The target is a bacterial DUF7662 domain-containing protein.

Target sequence: MSKYDPLRDHLAELGKETLTMTFSEVGRCVGGLPKSSEIHRAWWANEANPHGHVQARAWMDAGYAAEPDMARRRVTFRKVGR

Starting nanobody sequence: QVQLQESGGGLEQPGGSLRLSCATSGVTSSTIGIGWYRQAPGKQRELVATFLAGITEGYADFVEGRFTISRDNAKNTVYLQMNGLRPEDTAVYYCHAYLHPSGSGGSQKYWGQGTQVTVSS

In silico complex, binder last:
Amino acid sequence: MSKYDPLRDHLAELGKETLTMTFSEVGRCVGGLPKSSEIHRAWWANEANPHGHVQARAWMDAGYAAEPDMARRRVTFRKVGR
Amino acid sequence: QVQLQESGGGLEQPGGSLRLSCATSGVTSSTIGIGWYRQAPGKQRELVATFLAGITEGYADFVEGRFTISRDNAKNTVYLQMNGLRPEDTAVYYCHAYLHPSGSGGSQKYWGQGTQVTVSS
């Protein structure tokens, strides 16, 4: 069980090809985002790491990849083809 | 003590309109999502529209711009305006709330009793 499970659930249930959310909206969905998510593009990397990237597991388990826009402070989740 | 009570369903003709209402109580600022699902006979329940993170509108693709979710916070009510109704929109429509855990509880999902929408020629 992860604090990011609500994001996984919303992505899976909406089922859209793409969904764009501001960092603020993602934070509201999961109960807050760490500062590193707003500073480091790497926080949004699409490779789950059992010790460090539980957030990526949330969107990847729903079948999505994250495409952050650090300048605009938003992320697009795009459904991956498998 | 979350309570969700739907109203506004009924029988309509194709192309018609209905407005569903969901009276809410016990829904707090920790809301992860609040909105509408539907379930047609023999089908899985599916998301129709929701306020993501309590503020941003999200719609399923099949809505195709025909439905609009809205809310009146003073009345603690969430609405679904349904225009351009089609026979395939026939389903029981459920109000749904998904709340962020507060304290020691996990995330909690709540459902209303449902309101029937029937679209027939």

All structures and outcomes here were computed rather than measured, with each change in binding judged by how a structure prediction model scored that variant's interface.

The first design changed the binder's Ala53 to Asp and Tyr59 to Trp in CDR2, and His100 to Thr in CDR3. The starting nanobody had no reliable placement on the target, so the old residues had no contacts to read. The variant was inferior by the score and was dropped. Its placement was also uncertain, leaving no structural explanation.

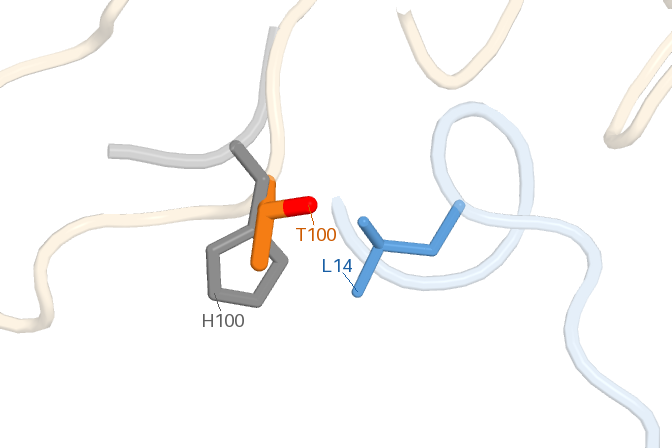
His100 to Thr near target Leu14, with the old binder laid onto the new pose; close-ups show the old side chain in gray, the new in orange and target residues in blue. Here and below, any dashes link polar atoms that lie close in one sampled model; a bond that most other predictions lack is treated as absent in the text.

Again from the unplaced starting nanobody, the next design changed Ile32 to Val in CDR1, with Tyr98 to Leu and Ser107 to His in CDR3. The score was essentially unchanged. The model still could not settle on a pose, and the starting sequence stayed.

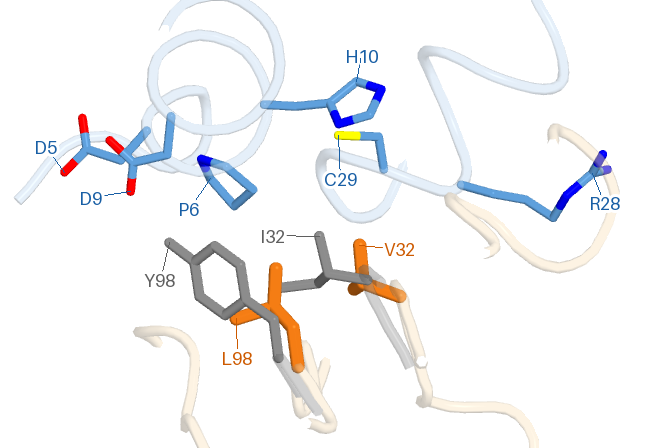
Ile32 to Val and Tyr98 to Leu, with target Pro6, Asp9, His10 and Cys29.

A single CDR3 mutation followed, Lys109 to Arg, at a position with no assignable contacts yet. This design was far more likely to bind, by the model, and became the best design so far. The nanobody now had a defined pose, with Arg109 forming salt bridges to the target's helical Asp9 and Glu13. Lysine is also positive, so the gain probably came from arginine's longer reach and broad guanidinium group, which can span two carboxylates.

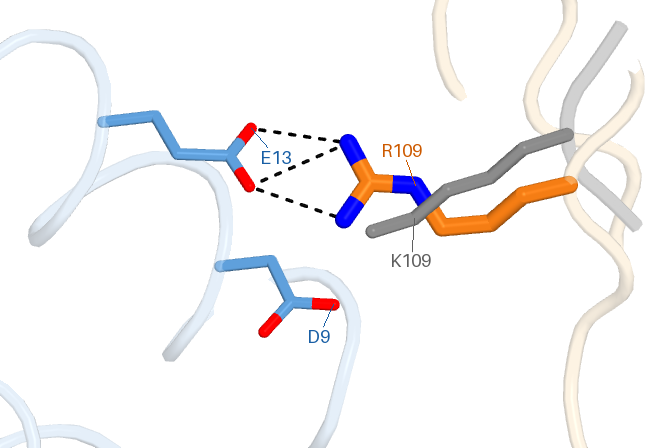
Lys109 to Arg, with target Asp9 and Glu13.

On that background, Ile32 to Leu altered a CDR1 residue that lay against the target's Pro6, His10 and Cys29. The modelled interface deteriorated sharply, and the pose became uncertain again. The two side chains are equal in size, which suggests that shape mattered here as well as hydrophobicity.

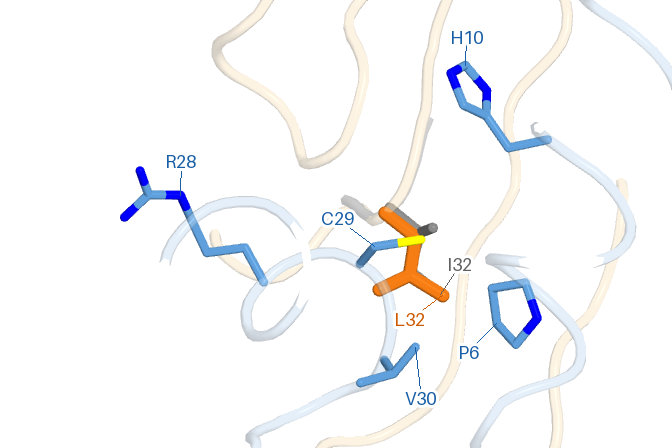
Ile32 to Leu among target Pro6, His10, Arg28, Cys29 and Val30.

In CDR3, Tyr98 to Ile replaced a residue that rested on the target's Pro6 and Asp9 and hydrogen-bonded to that aspartate. The result was far inferior by the score, with no dependable pose. Isoleucine offers neither a flat ring nor a hydroxyl, and either loss may have mattered.

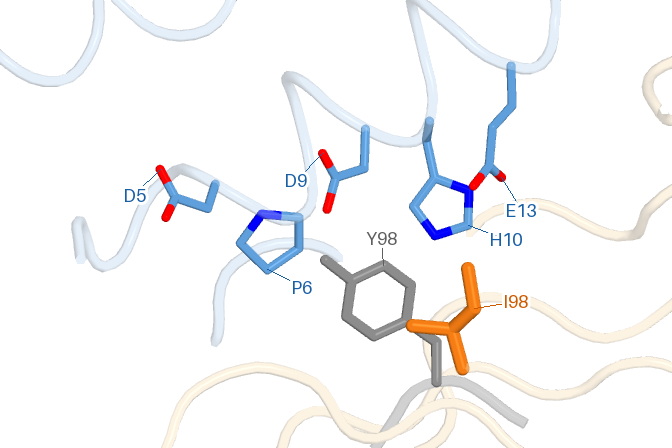
Tyr98 to Ile beside target Pro6, Asp9 and His10.

Ile32 to Phe put an aromatic ring where the binder met the target's Pro6, His10 and Cys29. By the model, binding became much less likely. No pose could be trusted, but the ring was plausibly too bulky for the space isoleucine occupied.

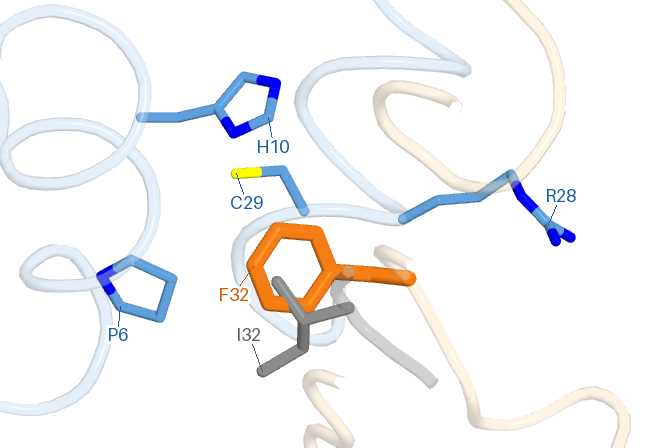
Ile32 to Phe, with target Pro6, His10, Arg28 and Cys29.

The next design combined Gly33 to Ala in CDR1, Leu52 to Arg in CDR2 and Arg109 to Tyr in CDR3. The glycine had grazed target His10, the leucine had lain against target His10 and Leu14, and the arginine had bridged target Asp9 and Glu13. The modelled interface deteriorated badly and lost its defined pose. Removing the salt bridges was a likely cause, although the three mutations were not separated.

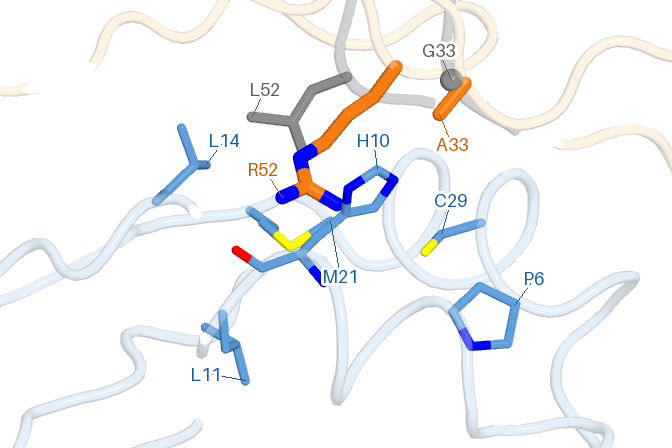
Leu52 to Arg and Gly33 to Ala near target His10, Leu14 and Met21, with the variant laid onto the earlier design's pose.

Thr56 to Arg changed a CDR2 residue that hydrogen-bonded to the target's Glu25. This design was superior by the score, and Arg56 was carried forward with Arg109. The new arginine lay along target Glu25, formed a salt bridge with it and hydrogen-bonded to the backbone of Thr20 in a target strand. Its length and charge apparently let it engage helix and strand together.

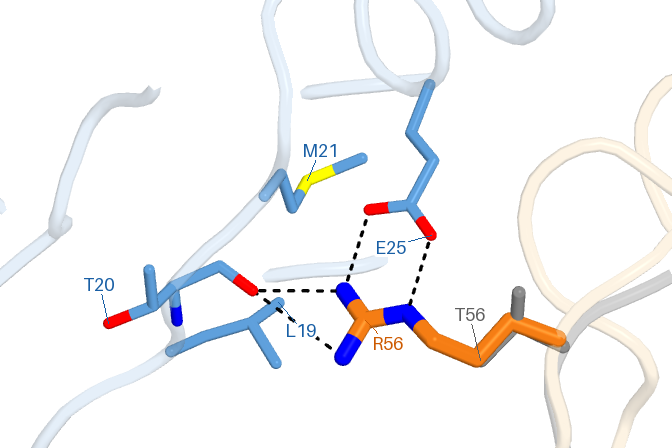
Thr56 to Arg, with target Leu19, Thr20, Met21 and Glu25.

Nearby in CDR2, Gly58 to Val added a side chain where the binder only brushed the target's Leu14. The modelled interface improved, making this the best design so far. Val58 packed against that leucine, probably covering hydrophobic surface that glycine could not. The binder's Leu52 gave up its own contact with target Leu14, while Tyr98 gained one with target His10.

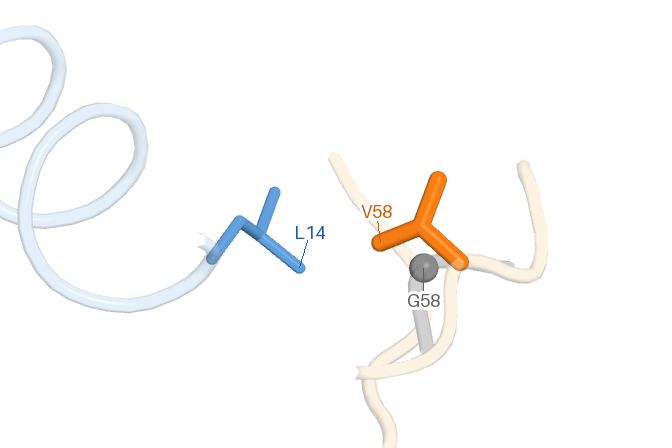
Gly58 to Val beside target Leu14.

Gly33 to Arg, Ala53 to Ile and Tyr98 to Arg then altered all three CDRs. On the target, the glycine had lightly touched His10, the alanine had sat against Glu25 and Arg28, and the tyrosine had covered Pro6, Asp9 and His10. The design was far less likely to bind, by the model, and could not be placed reliably. Crowding at the two small positions or loss of the tyrosine could each have contributed.

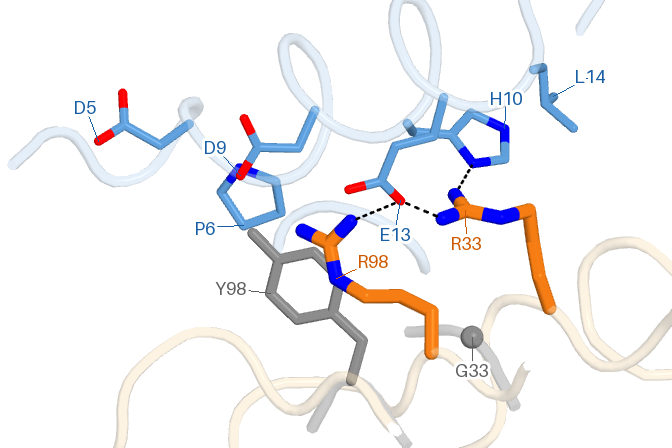
Tyr98 to Arg and Gly33 to Arg, with target Pro6, Asp9, His10 and Glu13.

Arg56 to Leu replaced the binder residue linking the target's Thr20 backbone and Glu25. By the score, this was far inferior. Leucine still touched target Glu25 but made neither the salt bridge nor the hydrogen bond, suggesting that those polar bonds were what made arginine useful. Elsewhere, binder Asp61 gained packing against target Lys16, and binder His100 lost it against target Gly31.

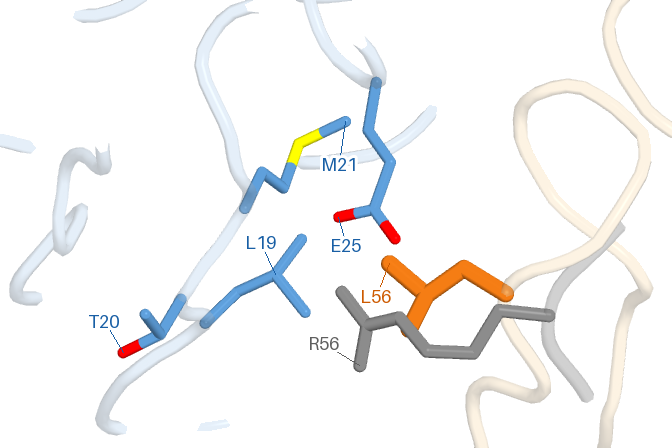
Arg56 to Leu, with target Thr20, Met21 and Glu25.

Another design joined Ile32 to Val, Tyr59 to Trp and Ser107 to Thr. The isoleucine had contacted target Pro6 and Cys29, the tyrosine's backbone had hydrogen-bonded to target Lys16, and the serine had just reached target Pro6. The modelled interface deteriorated. Val32 and Trp59 kept those contacts and Thr107 packed more fully on the proline, so the contacts did not explain the decline.

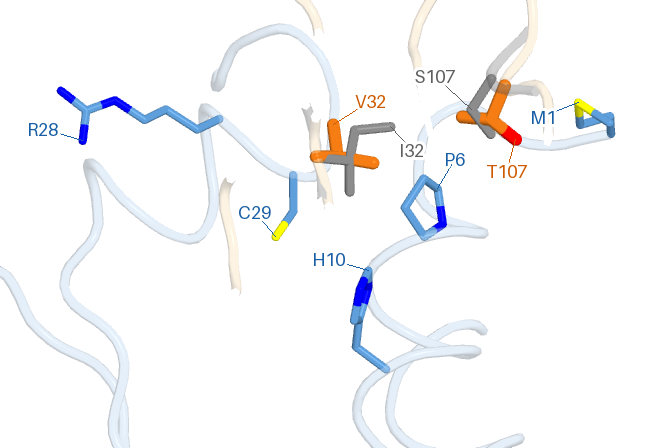
Ile32 to Val and Ser107 to Thr, with target Pro6, His10 and Cys29.

Ser107 to Thr appeared again, with Ala53 to Val and Tyr98 to Arg. Beforehand, the serine skimmed target Pro6, the alanine met target Glu25 and Arg28, and the tyrosine lay across target Pro6, Asp9 and His10. This combination was far inferior by the score. Arg98 kept target His10 and bridged to Glu13 but left Pro6 and Asp9; Val53 added target Cys29, and Thr107 hydrogen-bonded to target Asp9. The binder's Ile32 lost target Pro6, and framework contacts with target Glu13 were rearranged. The new bonds seemingly could not make up for the disturbed packing, though no single mutation could be blamed.

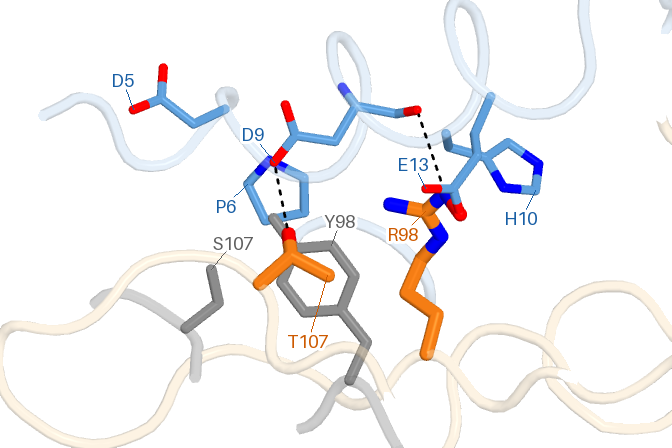
Tyr98 to Arg and Ser107 to Thr, with target Pro6, Asp9, His10 and Glu13.

Next came Ser30 to Asn in CDR1, with Pro101 to Ile and Ser107 to Thr in CDR3. The first two positions had no consistent target contact, and the third only grazed target Pro6. The model rated this design more likely to bind, and all three mutations were kept. None made a new contact itself. Instead, binder Ile32 gained packing and a backbone hydrogen bond with target His10, while binder Tyr98 and His100 lost their packing on target His10 and Gly31, respectively. The benefit may have come indirectly from a shift in the loops, and could not be assigned to one mutation.

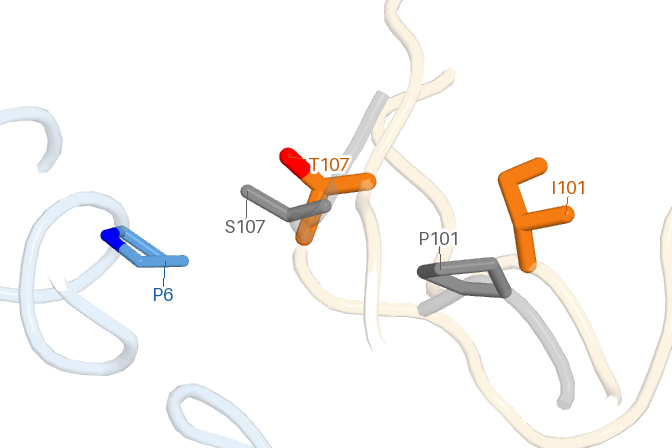
Ser107 to Thr and Pro101 to Ile, with target Pro6.

In this new best design so far, Leu52 to Lys changed a CDR2 residue nestled against the target's His10 and Met21. The modelled interface deteriorated severely, leaving no trustworthy pose. Burying a charge against this partly hydrophobic patch was probably costly.

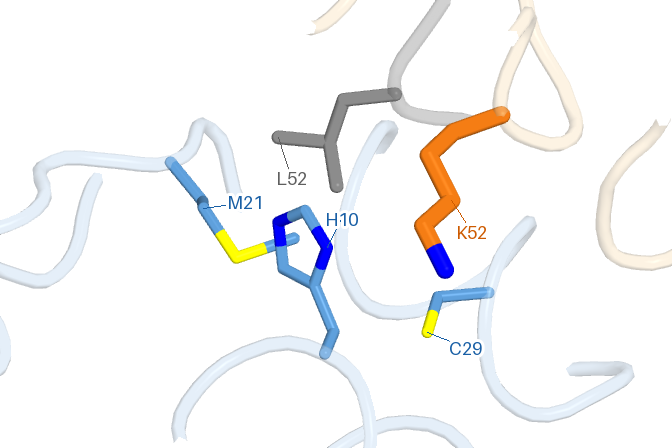
Leu52 to Lys, with target His10, Met21 and Cys29.

Tyr98 to Asn shortened the binder side chain that lay on target Pro6 and Asp9 and hydrogen-bonded to the latter. Binding was much less likely, by the model. Asparagine scarcely reached the proline and lost the aspartate. Despite some gains elsewhere, binder Ile32 also lost target His10, and binder Ala53 lost target Glu25. A small polar group apparently could not replace the ring's reach and surface.

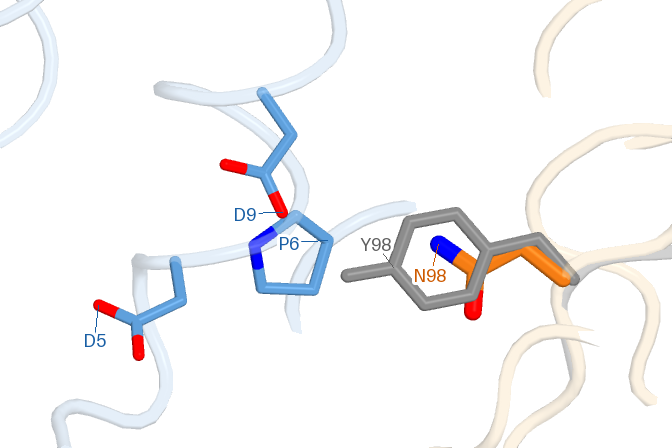
Tyr98 to Asn, with target Asp5, Pro6 and Asp9.

Arg56 to Lys exchanged one positive side chain for another where the binder bonded to the target's Thr20 backbone and Glu25. The design was inferior by the score. Lysine kept both bonds and packed on the glutamate, but binder Ile32 lost its hold on target His10, as did binder Ile55 on target Arg28. Perhaps the shorter side chain maintained its bonds at the expense of the fit elsewhere.

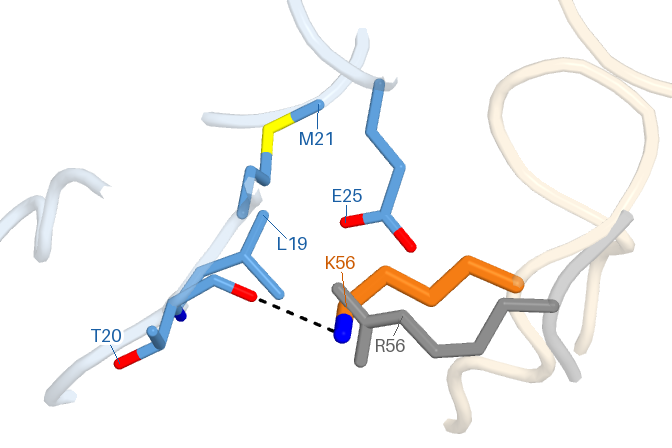
Arg56 to Lys, with target Thr20, Met21 and Glu25.

Arg109 to His changed the CDR3 residue paired with the target's Asp9 and Glu13. The modelled interface deteriorated greatly. Histidine made no stable contact with the target, and binder Tyr98 stopped packing on target Asp9. Being shorter and mostly neutral, histidine was presumably unable to engage the acidic pair.

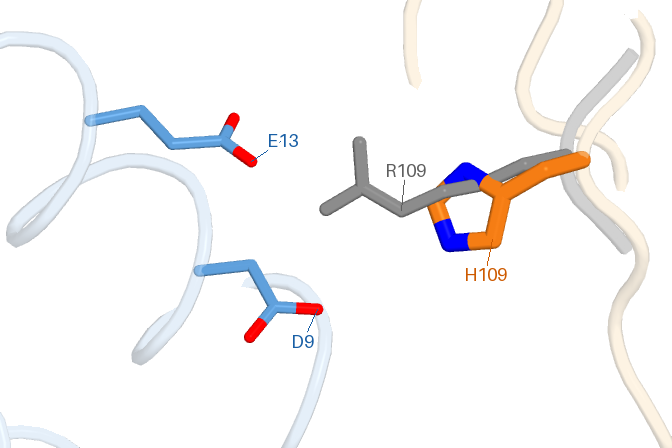
Arg109 to His, with target Asp9 and Glu13.

Tyr59 to Ser removed the ring from a CDR2 residue whose backbone hydrogen-bonded to the target's Lys16. The design was about level by the score, and the mutation was not kept. Serine preserved the bond, as one would expect of a contact made through the main chain.

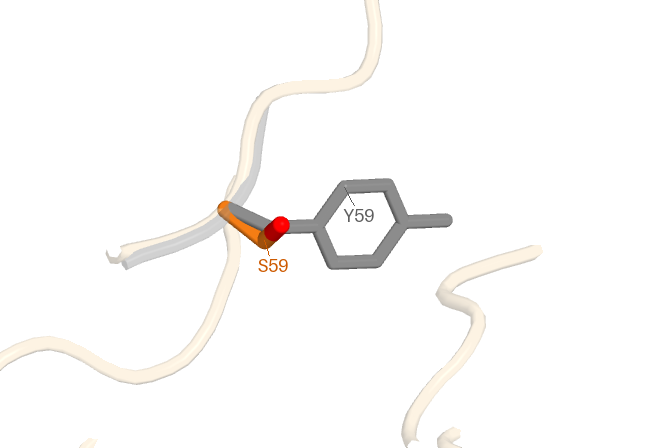
Tyr59 to Ser, with no target residue near enough to be drawn.

The best design overall carried Ser30 to Asn, Thr56 to Arg, Gly58 to Val, Pro101 to Ile, Ser107 to Thr and Lys109 to Arg. It was far superior to the start by the score, with a confidently predicted interface.

Final sequence: QVQLQESGGGLEQPGGSLRLSCATSGVTSNTIGIGWYRQAPGKQRELVATFLAGIREVYADFVEGRFTISRDNAKNTVYLQMNGLRPEDTAVYYCHAYLHISGSGGTQRYWGQGTQVTVSS

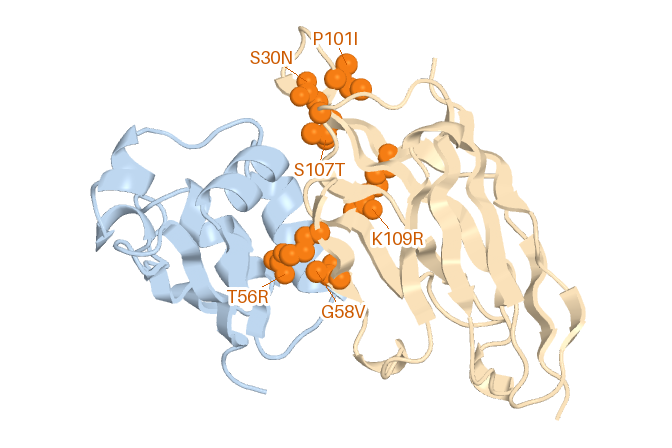
The whole final complex, with the target in pale blue, the binder in pale orange and side chains that differ from the start as orange spheres.

Against this target, the predictions favored two arginines facing acidic helical residues: binder position 109 for target Asp9 and Glu13, and position 56 for target Glu25 and the Thr20 backbone. Lysine was inferior at both. They also favored closely fitted packing, with binder Ile32 on target Pro6, His10 and Cys29, binder Tyr98 on target Pro6 and Asp9, binder Leu52 on target His10 and Met21, and binder Val58 on target Leu14.

Other contacts were never tested singly. The binder's framework residues Tyr37, Leu47 and Asp61 engaged the target's Glu13, Leu14 and Lys16, while its Ala53, Ile55 and His100 lined the target helix from Glu25 to Val30. Binder position 59 worked through its backbone and tolerated serine.

The predictions argued against leucine or phenylalanine at binder position 32, a positive charge at 52, leucine at 56, histidine at 109, and trading the tyrosine at 98 for a smaller, non-aromatic side chain.